# Mutating a nanobody against a PadR family regulator

The target is a PadR family transcriptional regulator from Bacillales.

Target sequence: MKMKDNWTFQLKKGSFELAILFLLHSEPMYGYEITKRLKETEELSISGGAIYPILNRMYKKGFINFYWGESDKGPPKKYYYINELGLKTLRSRMDTYQKVYKALSSLGGDKIDS

Starting nanobody, numbered sequentially along the chain: EVQLQASGGGFVQPGGSLRLSCAASGYTEGIVIMGWFRQAPGKEREFVSAILTVVRTFTYYADSVKGRFTISRDNSKNTVYLQMNSLRAEDTATYYCAPGRDGGRLSDPSEYKYWGQGTQVTVSS

Modelled complex:
């Protein structure tokens, strides 16, 4: 569908790591749980299964770790959590987002509808 | 190369309380998960509690100790405590603490290394 506006698509793709860091800042989560939380917002919604390559990449970058937790039924679940580098990255990237937004707003971006 | 020392054990009557301490020294950077385990004579080492601390603190408990034991960690994150209330005879064991590893199963003692000396807890009338 029309998530194919390349600019909007790239902005959304570029935001998933930050969004996941925010979620894991709040509590450890497994992949399905993260997917459900992201789907609560259209702007951050992700298709089922697409989360796992992103999580693997974030783990390899050293932003997150995991542990296996017990499950009521079935095998243990892989719970991800944010680590010190991930926390530093979250703060830095959020600061950058805010600065860019403020810079755009200073050019009159909030007046576009008038 | 991390060194762990559990302390605070002793003799206590049923219904009593004890507070165990686990002090970590040496290389302690990156220790996010600390677990408490216990071992009664002739039994396997079993999970008691774990604490995960990064920005927020999360705690986990074996069903047998929920509501009676409380795990906590000091501000330096180098000392972990286990407050044991309403103690029962079946809580009698040697208590051990150990750091969890990246990718380890939280409640599985075989996933933990760098076991220190345990501290004996004996609950008897």
């Amino acid at each position: 569908m029309k998530m194919k506006d390349n600019w909007t698509f790239q902005l959304k793709k570029g935001s998933f790591e930050l969004a996941i860091l925010f979620l894991l800042h709040s509590e450890p989560m497994y992949g399905y749980e993260i997917t459900k939380r992201l789907k609560e917002t259209e702007e951050l919604s992700i298709s089922g299964g697409a989360i796992y390559p992103i999580l693997n990449r974030m783990y390899k970058k050293g932003f997150i770790n995991f542990y296996w937790g017990e499950s009521d039924k079935g095998p243990p679940k892989k719970y991800y959590y944010i680590n010190e580098l991930g926390l530093k990255t979250l703060r830095s990237r959020m600061d950058t987002y805010q600065k860019v937004y403020k810079a755009l707003s200073s050019l009159g971006g909030d007046k576009i509808d008038s | 190369e991390v060194q762990l020392q559990a302390s605070g054990g002793g003799f206590v009557q049923p219904g009593g309380s004890l507070r165990l301490s686990c002090a970590a020294s040496g290389y302690t950077e990156g220790i996010v998960i600390m677990g408490w385990f216990r071992q009664a004579p002739g039994k396997e080492r079993e999970f008691v509690s774990a604490i995960l601390t990064v920005v927020r603190t999360f705690t986990y408990y074996a069903d047998s100790v929920k509501g009676r034991f409380t795990i906590s960690r000091d501000n330096s994150k180098n000392t972990v405590y286990l407050q044991m209330n309403s103690l029962r005879a079946e809580d009698t064991a040697t208590y051990y603490c150990a750091p969890g590893r990246d990718g380890g199963r939280l409640s599985d003692p075989s996933e933990y290394k760098y076991w220190g000396q345990g501290t004996q807890v004996t609950v008897s009338s």

All structures and mutation effects here are computed predictions, not measurements.

## Step 1: L106G

The starting nanobody is the incumbent, the best design so far. Its Leu106, in CDR3, rests against target Tyr67 and shares a backbone hydrogen bond with target Trp68. If L106G is introduced, is binding predicted to drop?

Yes, steeply, so the incumbent stays. No reliable binding pose emerges. Glycine could still make the backbone bond, so the likely causes are lost packing on the tyrosine and a floppier loop.

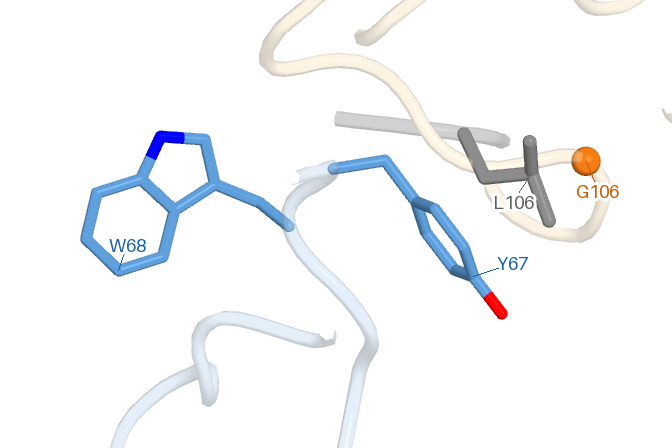
L106G beside target Tyr67 and Trp68, with the old side chain gray, the new residue orange and target residues blue. In every panel, a dashed line is a polar contact in that particular model; only those that persist from model to model count as bonds in the text.

## Step 2: V54F

Binder Val54, in CDR2, contacts target Tyr81 and Asn83. What does V54F do to predicted affinity?

It lowers it, and valine stays. The phenylalanine meets target Pro28 instead of the former partners, suggesting that the ring is too large for valine's space.

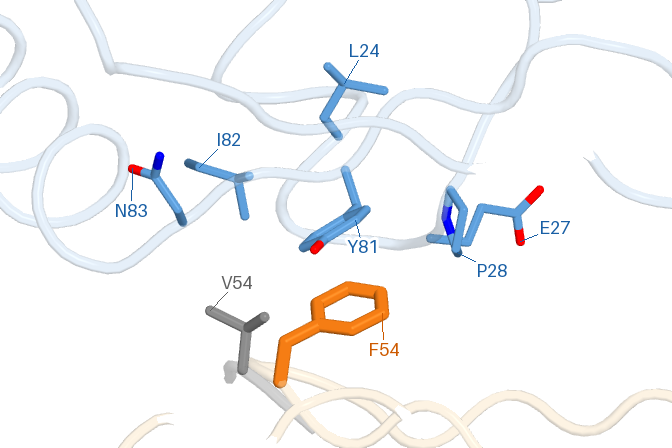
V54F among target Leu24, Glu27, Pro28, Tyr81, Ile82 and Asn83.

## Step 3: L106D

L106D replaces the CDR3 leucine that lies on target Tyr67 and pairs with the backbone of target Trp68. Is predicted binding up, down or flat?

Far down, and the mutation is dropped. The binder cannot be placed with confidence. A short, charged aspartate is probably a poor substitute for leucine against an aromatic ring.

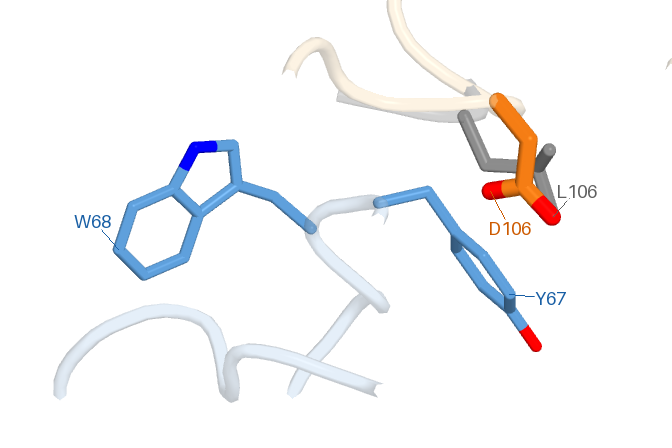
L106D with target Tyr67 and Trp68.

## Step 4: G103F

The backbone of binder Gly103, in CDR3, hydrogen-bonds to target Trp68 and to the backbone of target Phe66. True or false: relative to the incumbent, G103F is predicted to favor binding?

False; it is predicted to disfavor binding strongly, so glycine stays. The modelled complex is too uncertain to read, but a backbone this close to the target plausibly leaves no room for a ring.

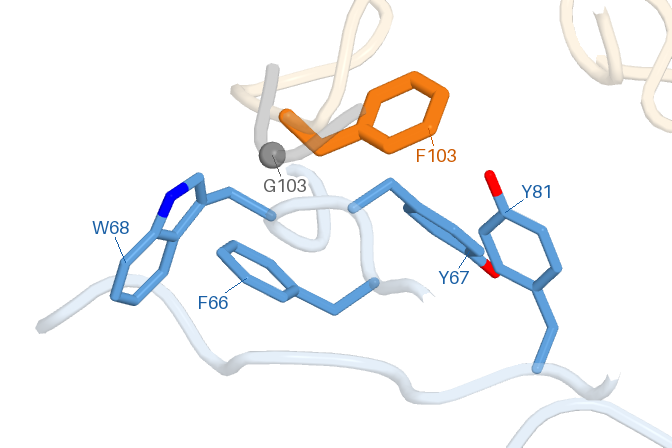
G103F with target Phe66, Tyr67, Trp68 and Tyr81.

## Step 5: G103A

G103A adds just a methyl group to the same glycine, bonded to target Phe66 and Trp68. How would binding shift?

It is expected to weaken, and alanine is not kept. Both hydrogen bonds survive and the methyl touches target Phe66, so the contacts do not explain the loss. The loop may need a backbone shape that glycine adopts more easily.

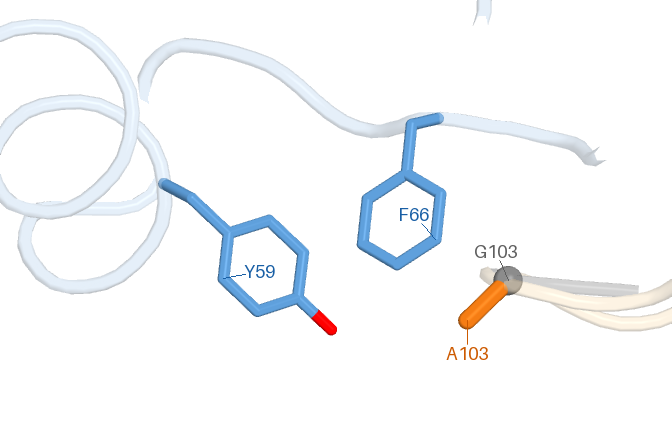
G103A near target Tyr59 and Phe66.

## Step 6: L52H

Binder Leu52, in CDR2, sits against target Tyr67 and Tyr81. What is the likely effect of L52H?

A large predicted loss in binding, so the incumbent stands. There is no dependable pose to inspect. Histidine is flatter and more polar than leucine and probably fits the two tyrosines poorly.

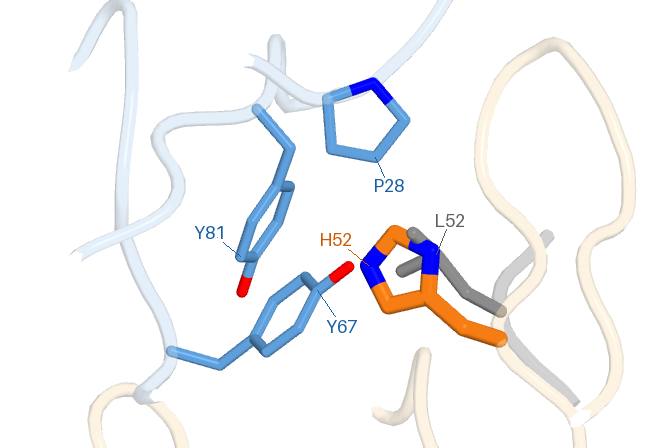
L52H with target Pro28, Tyr67 and Tyr81.

## Step 7: L52R

Assume L52R replaces that same leucine on target Tyr67 and Tyr81. Is binding predicted to drop?

Yes, sharply, and leucine stays. The binder's placement is again uncertain. Arginine can stack on aromatic rings, but here its length and charge seem unsuited to a spot that favors compact, nonpolar packing.

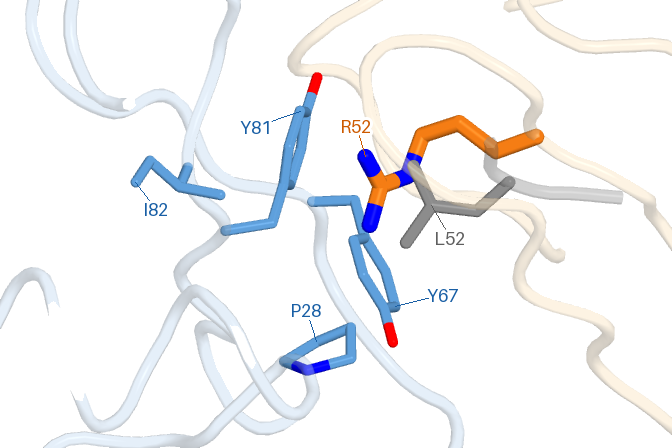
L52R with target Pro28, Tyr67, Tyr81 and Ile82.

## Step 8: I33V

Binder Ile33, in CDR1, only grazes target Tyr67 and Tyr81. What does I33V do to modelled affinity?

It reduces it, so isoleucine remains. Valine makes no consistent target contact. Elsewhere, binder Val55 gains packing with target Asn83 and Glu84, while binder Asp102 loses its hydrogen bond and packing with target Asn65. Isoleucine may therefore help position the neighboring loops.

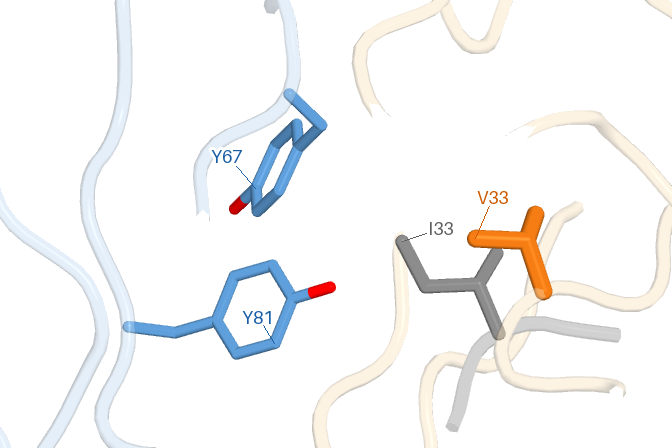
I33V near target Tyr67 and Tyr81.

## Step 9: F58E

Binder Phe58, in CDR2, lies against target loop residues Glu27 and Pro28. Up, down or flat: predicted binding after F58E?

Roughly flat, which leaves the incumbent in place. Glutamate keeps the Pro28 contact but loses Glu27. Tolerance of a charge suggests that this position is partly exposed to water.

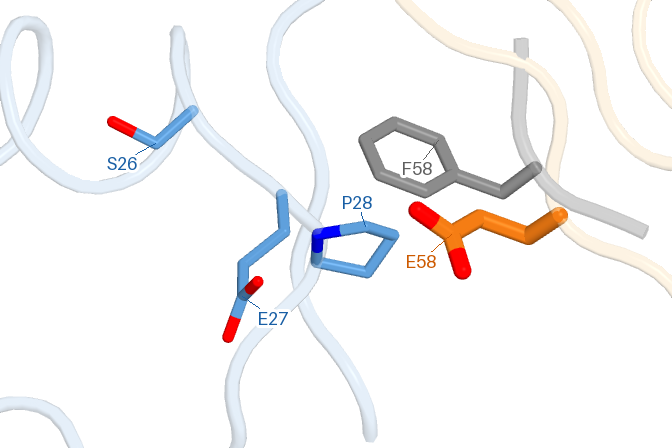
F58E beside target Ser26, Glu27 and Pro28.

## Step 10: F58W

F58W enlarges the binder's ring over target Glu27 and Pro28. True or false: this favors binding in the prediction?

False; predicted binding is about the same, and phenylalanine stays. Tryptophan touches target Ser26 as well as both earlier partners, and binder Arg56 gains a hydrogen bond to the backbone of target His25. Extra contacts evidently need not improve a design.

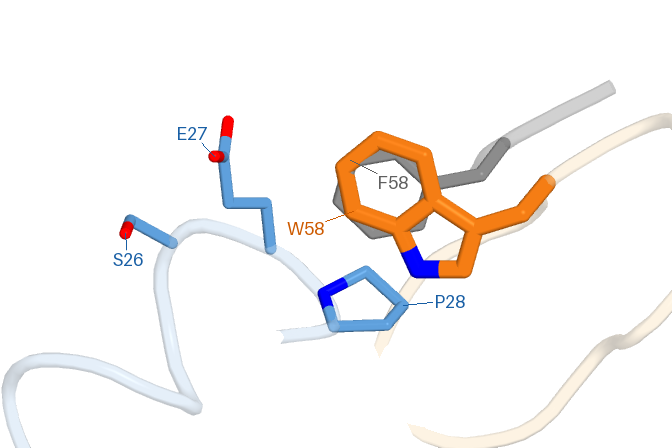
F58W beside target Ser26, Glu27 and Pro28.

## Step 11: D102F

Binder Asp102, in CDR3, packs against and hydrogen-bonds to target Tyr59 and Asn65, and also bonds to the backbone of target Phe66. How would binding shift with D102F?

It is predicted to weaken greatly, so aspartate stays. No trustworthy pose results. The phenylalanine side chain cannot make these hydrogen bonds, and its bulk probably crowds a polar site.

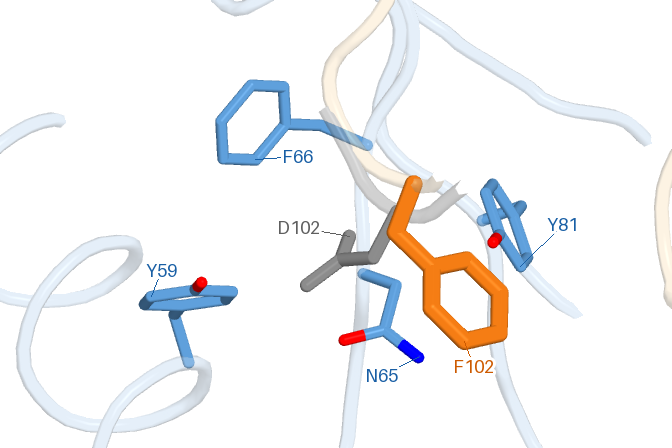
D102F with target Tyr59, Asn65, Phe66 and Tyr81.

## Step 12: G103M

G103M puts a long, flexible side chain on the CDR3 glycine that bonds to target Phe66 and Trp68. What is the likely effect?

A heavy loss in computed binding, and the mutation is discarded. The docking arrangement is uncertain. With alanine harmful and both larger residues much more so, space at this position appears very limited.

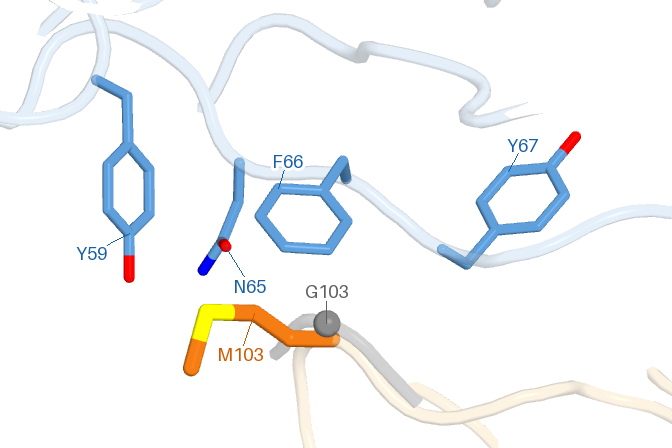
G103M with target Tyr59, Asn65, Phe66 and Tyr67.

## Step 13: F58L

Suppose F58L replaces the CDR2 ring on target Glu27 and Pro28. Is binding predicted to fall?

Yes, and the incumbent holds. Leucine touches only Pro28. Binder Val54 loses target Asn83, binder Val55 loses target Leu87, and binder Asp63 comes near the like-charged target Asp72. Glutamate also gives up the ring and the Glu27 contact without penalty, so these wider shifts are the likelier cause.

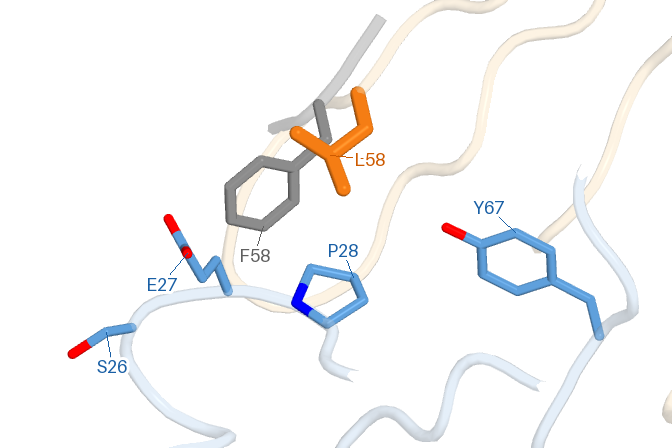
F58L with target Ser26, Glu27, Pro28 and Tyr67.

## Step 14: G104L

Binder Gly104, in CDR3, shares a backbone hydrogen bond with target Trp68. What does G104L do to predicted affinity?

It raises it, and this design becomes the incumbent. The backbone bond persists, and binder Val54 gains contact with target Glu84. The leucine side chain adds no target contact, so direct packing does not explain the gain. It may instead restrict the loop to a useful shape.

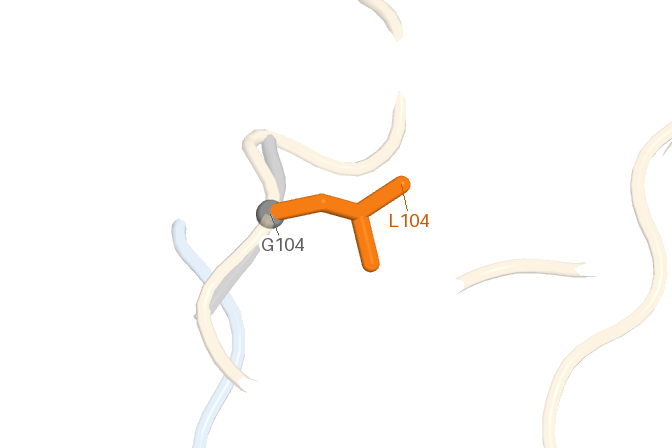
G104L, with no target residue close enough to be drawn.

## Step 15: F58L

In the incumbent carrying G104L, binder Phe58 still rests on target Glu27 and Pro28. Is predicted binding up, down or flat after F58L?

Down, so phenylalanine is retained. Leucine again keeps only Pro28. Binder Val54 trades target Asn83 and Glu84 for Ile82, and binder Glu29 approaches the like-charged target Glu84. In both backgrounds, leucine seems to alter how the binder sits.

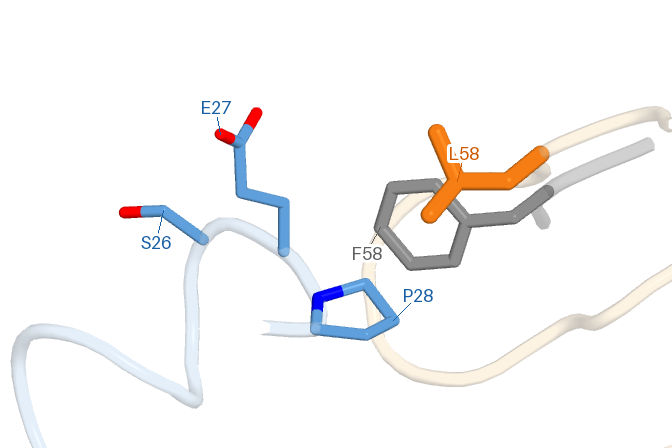
F58L beside target Ser26, Glu27 and Pro28.

## Step 16: V54S

In the incumbent, Val54 of CDR2 contacts target Asn83 and Glu84. True or false: V54S is expected to favor binding?

True, and this design becomes the incumbent. Serine touches target Tyr81 and hydrogen-bonds to the backbone of target Ile82, while binder Val55 gains packing with target Ile82 and Asn83. The small hydroxyl side chain probably helps by offering a bond that valine's cannot and letting the loop settle closer.

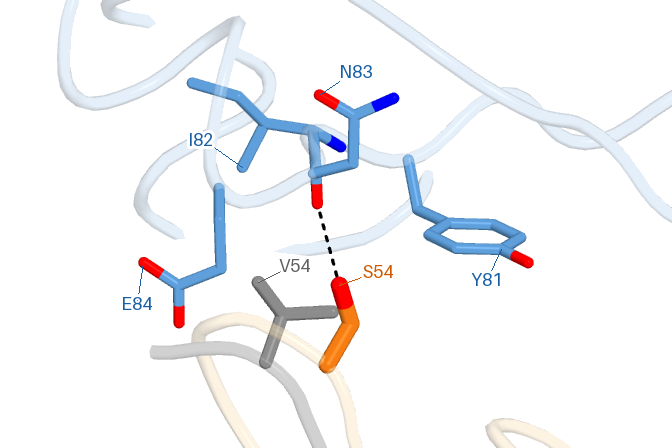
V54S with target Tyr81, Ile82, Asn83 and Glu84.

## What the target wants from a binder

The best design is G104L+V54S. It is predicted to bind far better than the starting nanobody, and its interface is modelled with confidence.

Final sequence: EVQLQASGGGFVQPGGSLRLSCAASGYTEGIVIMGWFRQAPGKEREFVSAILTSVRTFTYYADSVKGRFTISRDNSKNTVYLQMNSLRAEDTATYYCAPGRDGLRLSDPSEYKYWGQGTQVTVSS

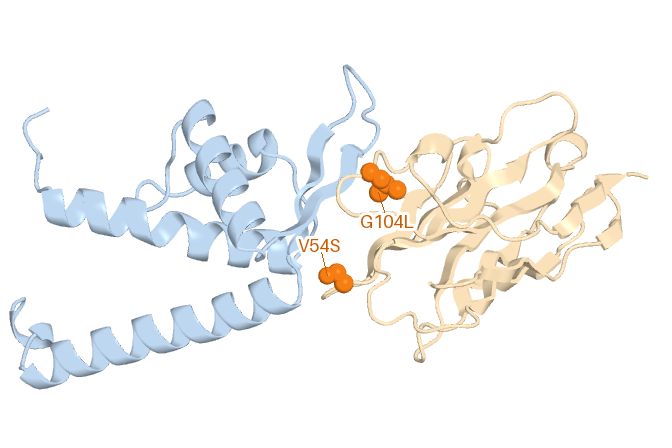
The whole final complex, with the target pale blue, the binder pale orange and the G104L+V54S side chains as orange spheres.

The predictions favor a CDR3 that pairs its backbone with the target strand from Phe66 to Trp68. Within that loop they favor Asp102 for hydrogen bonds to target Tyr59, Asn65 and Phe66, glycine at 103, and leucine over glycine at 104. Binder Arg105 makes a salt bridge and Ser107 a hydrogen bond with target Glu70, although neither is tested by mutation.

Target Tyr67 and Tyr81 appear to want nonpolar partners, supplied by binder Leu52 on both and Leu106 on Tyr67. Nearby, isoleucine is preferred to valine at binder position 33. At position 54, the predictions favor a small serine that bonds to the backbone of target Ile82. Position 58 is more permissive, accepting phenylalanine, tryptophan or glutamate about equally.

On the binder, the predictions argue against histidine or arginine at 52, glycine or aspartate at 106, phenylalanine at 54 or 102, leucine at 58, and even a methyl group at 103.